Substitutions in a minibinder against a PqqD family protein

The target is a PqqD family protein from Emticicia.

Target sequence: MVFYYIRAIFADLKQYIFTVQTSTFTIENLQTKVNRNDEAFMVSGLGDEAVMMNLATGDFLGLNPVAADIWELTAQQVTIEYLIEQLLEKYDIDAEVCTTETLAYLQEMQKENMLIIAG

Starting binder sequence: RRKAESFGDWRYRIRRYPPNANGEEIEELVEEMAEEMLKRSKQSKERLKEVFLKLVLAARALRAAAQ

A model of the two together, with the target as the first chain:
């Protein structure tokens, strides 16, 4: 018997979307590779910060210094582990906090279409 | 190394650029965005306006070329 219930389809999509988001940017997936979505944004630096425009929506966003660093570091494909290592070199911050906050940043940046996940 | 207890909020929302804004509307938008950024940035208002205007004009040029 084949299930085509609209409720079942939505439940599967919600679980898949939730699983992909949580499994991609977790402490268990630090070897995942990401790079920035250059084609979707126009970006200009502002000291240690940045300003960007989403070319599809026209939204303007300001990036704090850490997000601007992540944008620069992801100009080429890198692992999440590499990102965390580079941020720990630049910032005097607890390693567990850096890891947790970097993962949260990447999840939010993906929601804004700023990242491409390759592996 | 820069001392930090946390990274804070990664972004600050500025505003949406309407795709059909005319030259006067663009100048008003750039002024408003620069004023909003001035609350957080150490850059001058003139520098902020320059950056925002550059981004708006570049985005318009790309959209025109794609048509």
């Amino acid at each position: 018997m084949v299930f085509y219930y609209i409720r079942a389809i939505f439940a599967d999509l919600k679980q898949y979307i939730f699983t992909v988001q949580t499994s991609t940017f977790t402490i268990e997936n630090l070897q995942t590779k990401v790079n920035r979505n250059d084609e979707a944004f126009m970006v200009s630096g502002l000291g240690d910060e940045a300003v960007m425009m989403n070319l599809a929506t026209g939204d303007f966003l300001g990036l704090n210094p850490v997000a601007a660093d992540i944008w620069e570091l992801t100009a080429q494909q890198v692992t999440i582990e590499y990102l965390i290592e580079q941020l720990l070199e630049k910032y005097d911050i607890d390693a567990e906090v850096c890891t947790t906050e970097t993962l949260a940043y990447l999840q939010e940046m993906q929601k804004e279409n700023m990242l491409i996940i390759a592996g | 190394r820069r001392k930090a207890e946390s990274f804070g909020d990664w972004r600050y929302r500025i505003r949406r650029y309407p795709p059909n804004a005319n030259g006067e509307e663009i100048e008003e938008l750039v002024e408003e965005m620069a004023e909003e950024m001035l609350k957080r940035s150490k850059q001058s208002k003139e520098r902020l306006k320059e950056v925002f205007l550059k981004l708006v004009l570049a985005a318009r040029a790309l959209r025109a070329a794609a048509q």

All structures and effects described here are model predictions, and none has been checked by experiment.

Round 1 makes the substitution Arg11→Leu in the binder's strand, where arginine forms a salt bridge with the target's Glu112. The change is predicted to boost binding greatly. Leucine packs against target Leu61, Leu63, Tyr105 and Met114, and covering this largely hydrophobic patch is probably worth more than the lost charge pair. This design becomes the parent sequence, on which further substitutions are made.

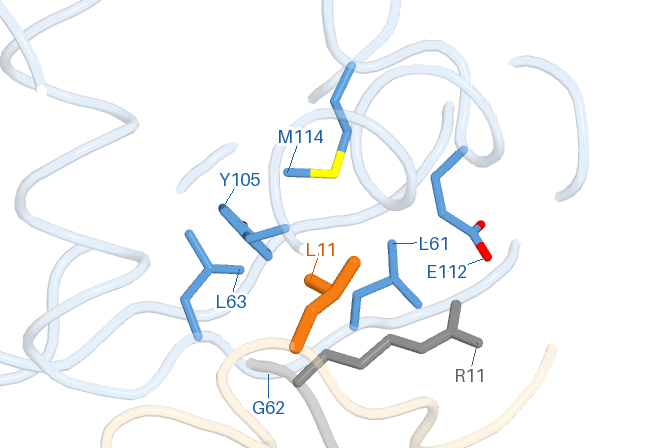
Arg11→Leu, with the old side chain in gray, the new one in orange, and target residues including Leu61, Leu63, Tyr105 and Met114 in blue. Dashes in these pictures mark polar contacts in a single prediction; some don't hold up in repeat predictions, and the text doesn't count them.

Round 2 tries Asp9→Tyr at a binder loop residue that only grazes target Asn64. It is predicted to diminish binding and is dropped. Tyrosine makes no more contact than aspartate did. The binder's neighboring Trp10 loses touch with target Thr102, but the contacts offer no clear explanation.

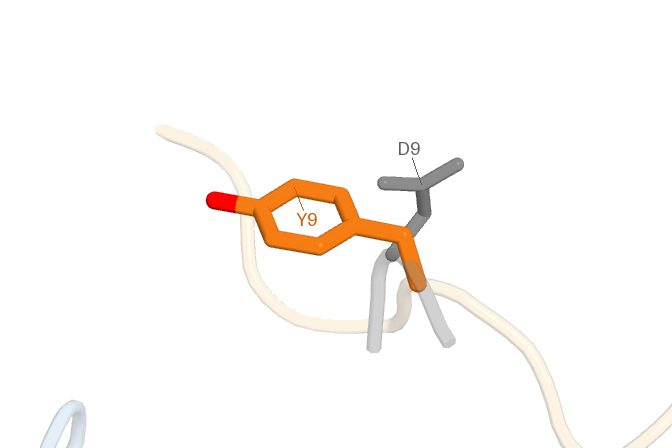
Asp9→Tyr, with no target residue near enough to be drawn.

Round 3 introduces Ala59→Asn in the binder's second helix, where alanine rests against target Met53. Predicted binding is essentially unchanged, so the parent sequence stands. Asparagine keeps the same contact, suggesting room for a slightly larger, polar side chain.

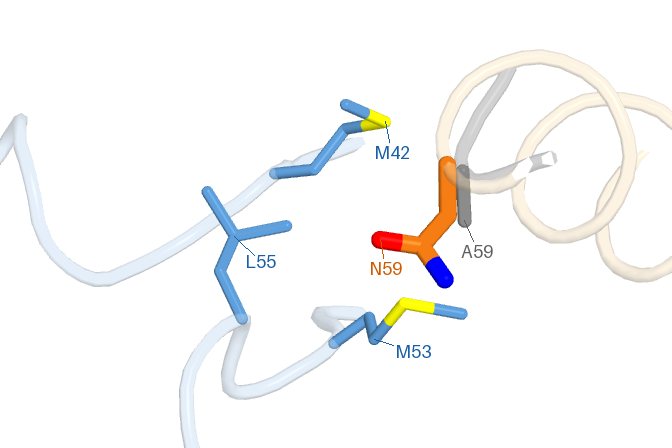
Ala59→Asn beside target Met42, Met53 and Leu55.

Round 4 combines Gly8→Lys + Trp10→Gly + Arg15→Lys + Gln43→Lys. In the binder's loops, Gly8 brushes target Glu101, while Gln43 packs against target Leu46 and hydrogen-bonds to its backbone. Trp10 shares a backbone hydrogen bond with target Asn64 and lies against residues including Val66, Ala67, Ile70 and Tyr105. Arg15, in the strand, pairs with the backbone of target Phe60.

The set is predicted to boost binding, and all four substitutions enter the parent sequence. Lys8 still barely reaches the target, and Gly10 and Lys15 keep their backbone bonds, although the tryptophan's packing is gone. Lys43 gives up its hydrogen bond but touches target Glu49 and forms a salt bridge with Asp48. A positive charge plausibly suits that acidic loop, but no single substitution can be credited.

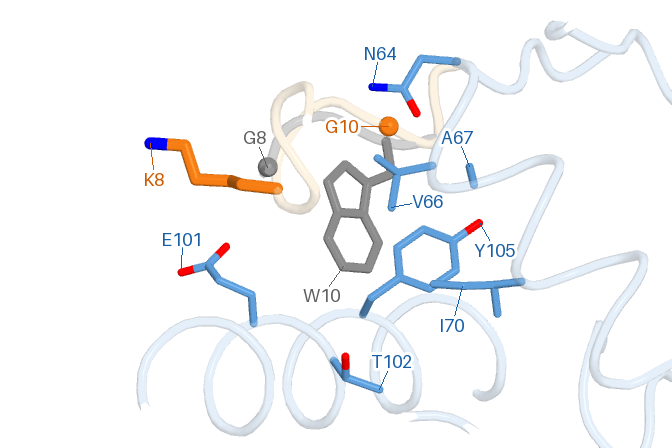
Trp10→Gly and Gly8→Lys, with target residues including Asn64, Val66, Glu101 and Tyr105.

Round 5 tests Ile14→Leu in the binder's strand. Isoleucine pairs with the backbone of target Phe60 and packs against Phe60, Leu61 and Gly62. The swap is predicted to diminish binding and is not kept. Leucine retains only the contacts with Phe60. Isoleucine branches next to the backbone, a shape that favors strands and probably fits this surface more closely.

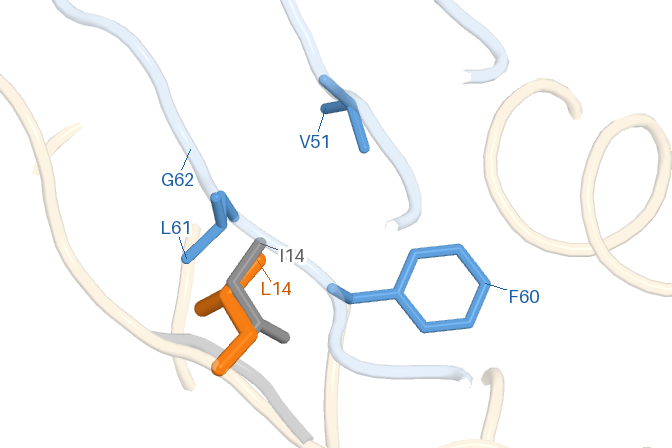
Ile14→Leu among target Val51, Phe60, Leu61 and Gly62.

Round 6 applies Arg2→Ala + Phe7→Tyr + Leu55→Phe + Leu62→Val. In the binder's opening loop, Arg2 forms a salt bridge with target Asp48, and Phe7 sits against target Val66, Ile93, Glu101 and Thr102. In its second helix, Leu55 covers target Met42, Ser44, Val51 and Phe60, and Leu62 touches Met42.

Together they are predicted to diminish binding sharply, and the parent sequence stays. Ala2 loses the salt bridge, Tyr7 exchanges contact with target Ile93 for a hydrogen bond to Thr102, and Val62 still meets Met42. Phe55 reaches more of the target, yet the binder's nearby Val51 and Ala58 lose contacts. The bulky ring may be propping the helix away, though any of the four could be responsible.

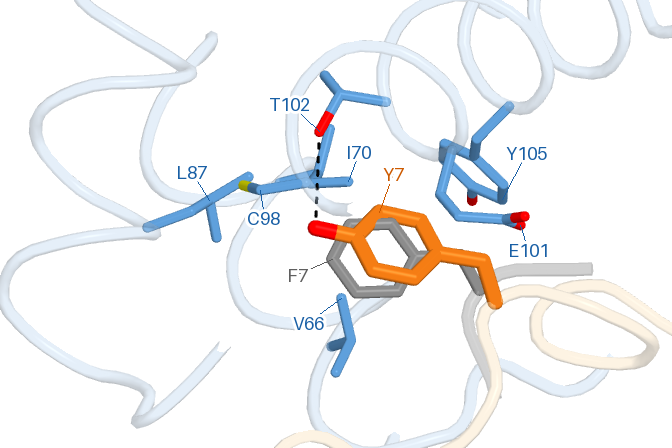
Phe7→Tyr, with target residues including Val66, Glu101, Thr102 and Tyr105.

Round 7 pairs Arg1→Gln + Ala59→Asn. The binder's Arg1 hydrogen-bonds to the backbones of target Leu88 and Tyr91 and forms a salt bridge with Asp92, while Ala59 touches target Met53. Binding is predicted to hold steady, and neither change is adopted. Gln1 keeps the bond to Leu88 and Asn59 keeps its packing, so the terminal salt bridge appears dispensable.

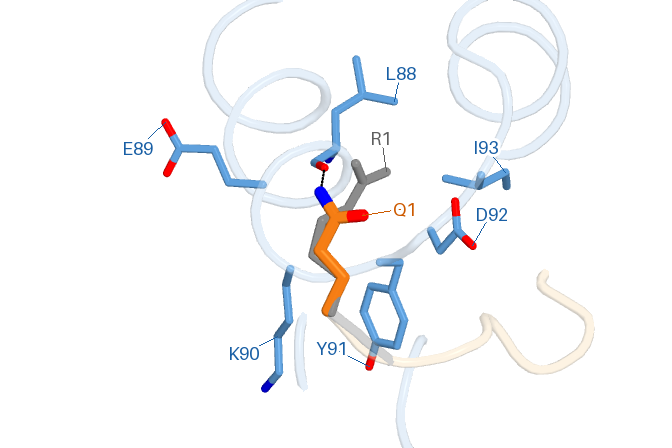
Arg1→Gln beside the target stretch from Leu88 to Ile93.

Round 8 makes Leu48→Ile in the binder's second helix, where leucine packs against target Leu46. There is no appreciable change in predicted binding, and leucine stays. Isoleucine hardly reaches Leu46, which suggests that this contact contributes little.

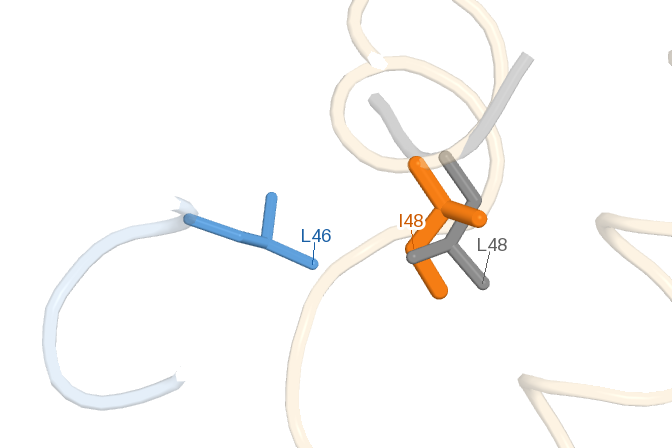
Leu48→Ile next to target Leu46.

Round 9 tries Gly10→Asp + Leu48→Ala. The binder's Gly10 makes only its backbone bond to target Asn64, and Leu48 touches target Leu46. This pair is predicted to diminish binding greatly and is discarded. Asp10 keeps the bond and presses against target Asn64 and Val66, the binder's Glu5 and Ser6 lose contacts, and Ala48 scarcely meets Leu46. Since loosening that last contact was tolerated in round 8, suspicion falls on placing a charge beside hydrophobic Val66, although aspartate is not tested alone.

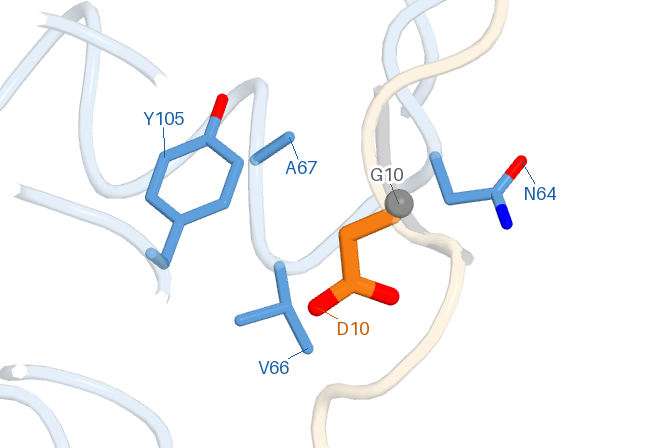
Gly10→Asp near target Asn64, Val66, Ala67 and Tyr105.

Round 10 brings Arg1→Gln + Lys3→Ser to the binder's opening loop, where Arg1 engages the target from Leu88 to Asp92 and Lys3 only skims Tyr91. Predicted binding stays level, and the parent sequence is retained. Gln1 hydrogen-bonds to the backbone of target Tyr91, and Ser3 remains marginal. Neither positive charge seems essential.

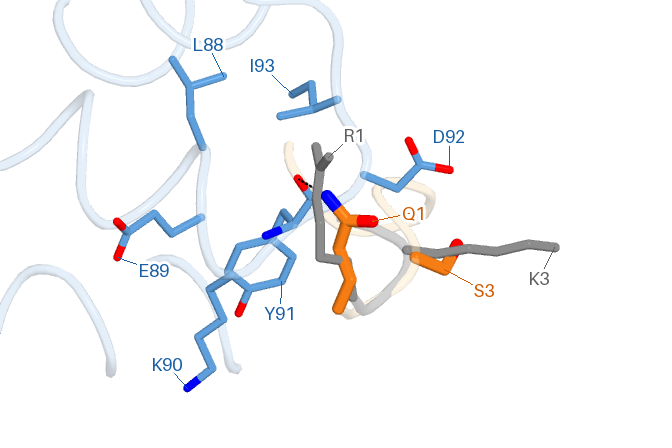
Arg1→Gln and Lys3→Ser, with target Leu88 through Ile93.

Round 11 combines Lys42→Ser + Arg47→Ile. The binder's Lys42, in a loop, hydrogen-bonds through its backbone to target Glu49, and Arg47, in the second helix, leans on target Leu46. The predicted effect on binding is negligible, so neither is carried forward. Ser42 adds a side-chain hydrogen bond to Glu49, while Ile47 largely leaves Leu46. These changes may cancel, or both may be minor.

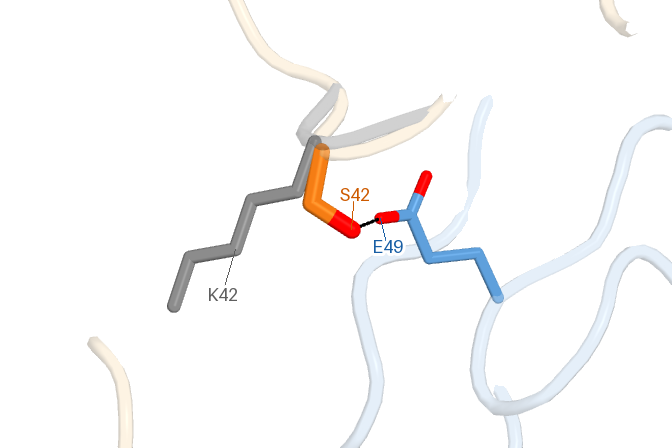
Lys42→Ser next to target Glu49.

Round 12 tests Arg1→Glu + Tyr12→Asn. The binder's Arg1 has its salt bridge with target Asp92, and Tyr12, in the strand, both pairs with the backbone of target Gly62 and packs against it. The combination is predicted to diminish binding severely and is set aside. Glu1 makes no lasting contact, perhaps repelled by target Glu89 and Asp92. Asn12 keeps the backbone bond but loses the packing. Either loss could matter.

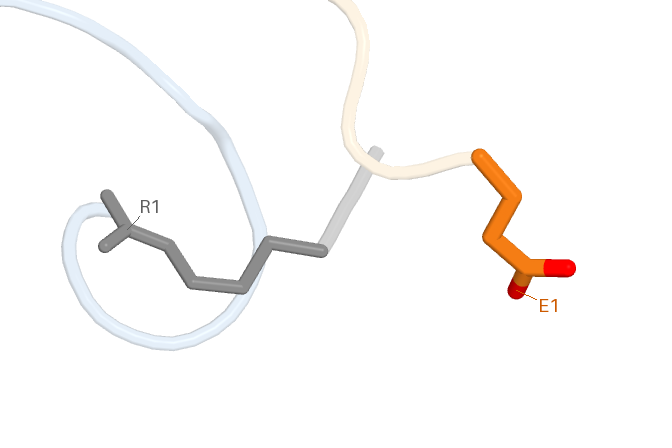
Arg1→Glu, with the old binder overlaid on the new pose and no target residue near enough to be drawn.

Round 13 makes Ala4→Leu + Tyr12→Arg, replacing the binder residues that rest on target Tyr91 and Gly62, respectively. It is predicted to diminish binding greatly, leaving the parent sequence in place. Leu4 extends to target Val66 and Ile93, while Arg12 keeps only the backbone bond. Glycine leaves a flat surface that an aromatic ring can cover, so losing tyrosine is a plausible common cause here and in round 12, though neither round isolates it.

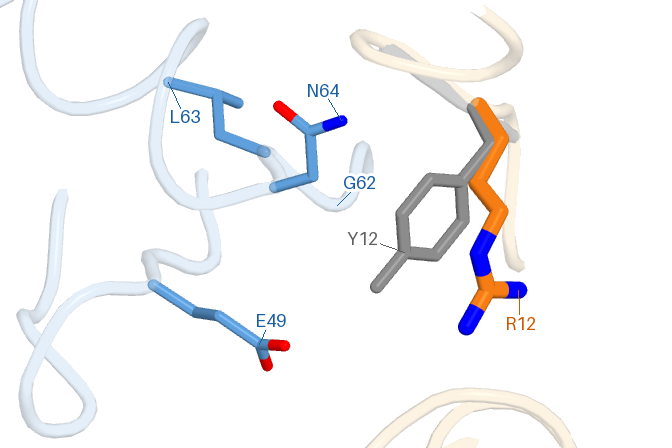
Tyr12→Arg near target Glu49, Gly62, Leu63 and Asn64.

Round 14 tries Ile14→Tyr at the binder strand position that packs against target Phe60, Leu61 and Gly62. A large drop in binding is predicted, and isoleucine stays. Tyrosine loses Gly62, and the binder's adjacent Lys15 loses its backbone bond to Phe60. As with leucine, the shape probably fits poorly, and the larger ring seems to disturb strand pairing too.

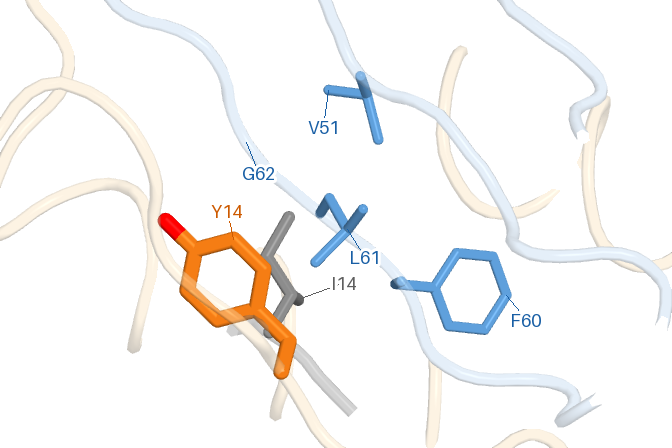
Ile14→Tyr among target Val51, Phe60, Leu61 and Gly62.

Round 15 pairs Arg2→Met + Phe7→Lys, at the binder's salt bridge to target Asp48 and its ring against target Val66, Ile93, Glu101 and Thr102. These are predicted to diminish binding and are not kept. Met2 preserves backbone bonds to target Lys90 and Asp92 but loses the salt bridge. Lys7 shifts toward target Ala104 and Tyr105, with its backbone bonding to Glu101. The charge pair, the aromatic packing or both may be valuable, since round 6 also changes both positions.

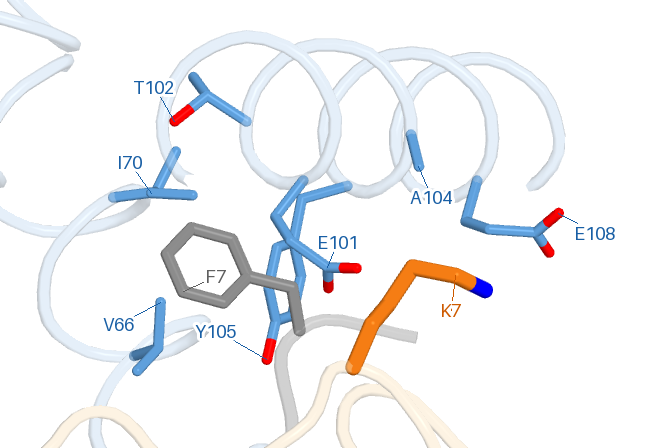
Phe7→Lys, with target residues including Val66, Glu101, Ala104 and Tyr105.

Round 16 applies Val56→Ile + Ala59→Asn in the binder's second helix, where valine touches target Phe60 and alanine touches Met53. The pair is predicted to boost binding and joins the parent sequence. Both residues keep their partners, and the binder's Lys54 gains a hydrogen bond to target Ser44. Asn59 made no difference in rounds 3 and 7, so isoleucine fitting more snugly against Phe60 is the likelier cause, though it is never tried alone.

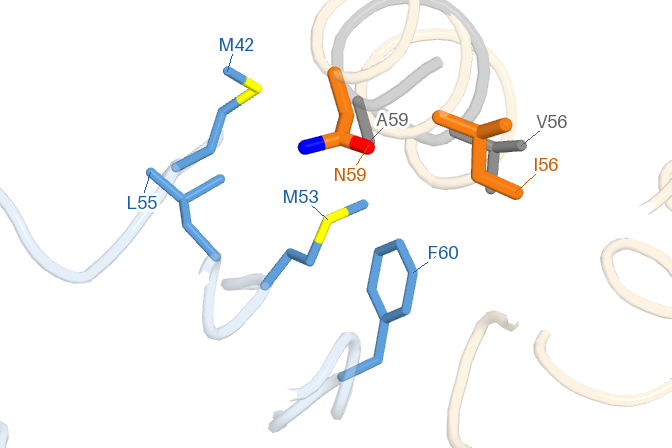
Val56→Ile and Ala59→Asn, with target Met42, Met53, Leu55 and Phe60.

Round 17 tests Lys42→Ser alone, at the binder loop residue whose backbone bonds to target Glu49. Predicted binding is about the same, and lysine remains. Serine again adds a hydrogen bond to Glu49, which may do little more than replace a bond to water.

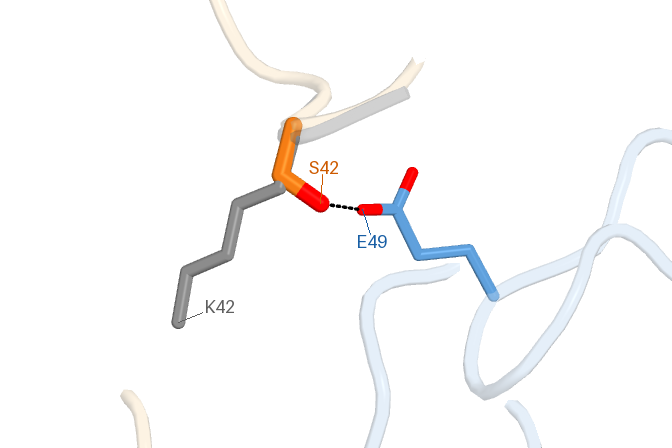
Lys42→Ser beside target Glu49.

Round 18 makes Leu53→Lys in the binder's second helix, at a position with no consistent target contact. Binding is predicted to be unaffected, and the change is not adopted. Lysine also stays clear of the target, which probably explains the tolerance.

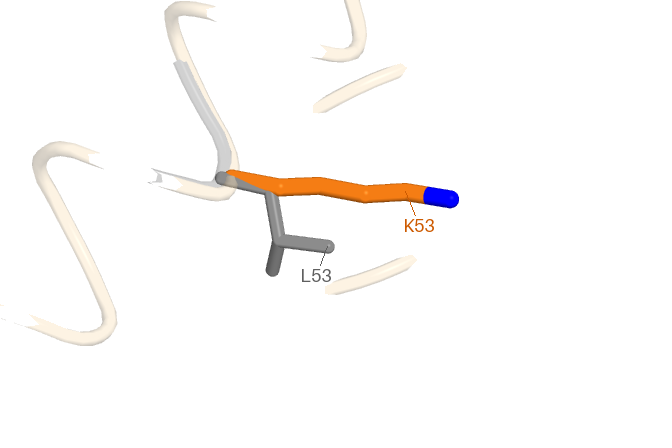
Leu53→Lys, with no target residue close enough to be shown.

The best design is the parent sequence from round 16, carrying Gly8→Lys + Trp10→Gly + Arg11→Leu + Arg15→Lys + Gln43→Lys + Val56→Ile + Ala59→Asn. It is predicted to bind far better than the starting binder.

Final binder sequence: RRKAESFKDGLYRIKRYPPNANGEEIEELVEEMAEEMLKRSKKSKERLKEVFLKLILANRALRAAAQ

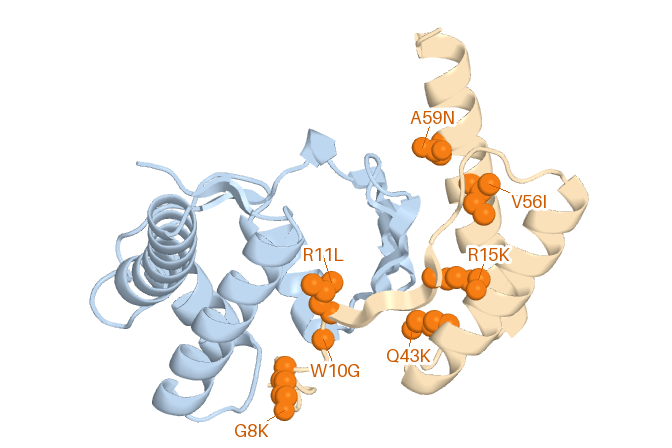
The whole final complex, with the target in pale blue, the binder in pale orange, and side chains that differ from the start as orange spheres.

Against this target, the predictions favor a binder strand that pairs with the backbone around target Phe60 and Gly62 and carries well-fitted hydrophobic side chains. The clearest preferences are leucine at binder position 11, facing target Leu61, Leu63, Tyr105 and Met114, and isoleucine rather than leucine or tyrosine at position 14.

Evidence from combined substitutions is less certain. On the binder, it favors aromatic rings at positions 7 and 12, glycine at 10, aliphatic side chains at 55 and 56 against target Phe60, and positive charges at 2 and 43 near target Asp48. It argues against acidic residues at binder positions 1 and 10. Tyrosine at binder position 9 is also disfavored, whereas positions 3, 42, 47, 48, 53 and 59 tolerate modest changes. Added contacts alone do not ensure better predicted binding, so the side chains to favor are those that fit without disturbing the strand pairing.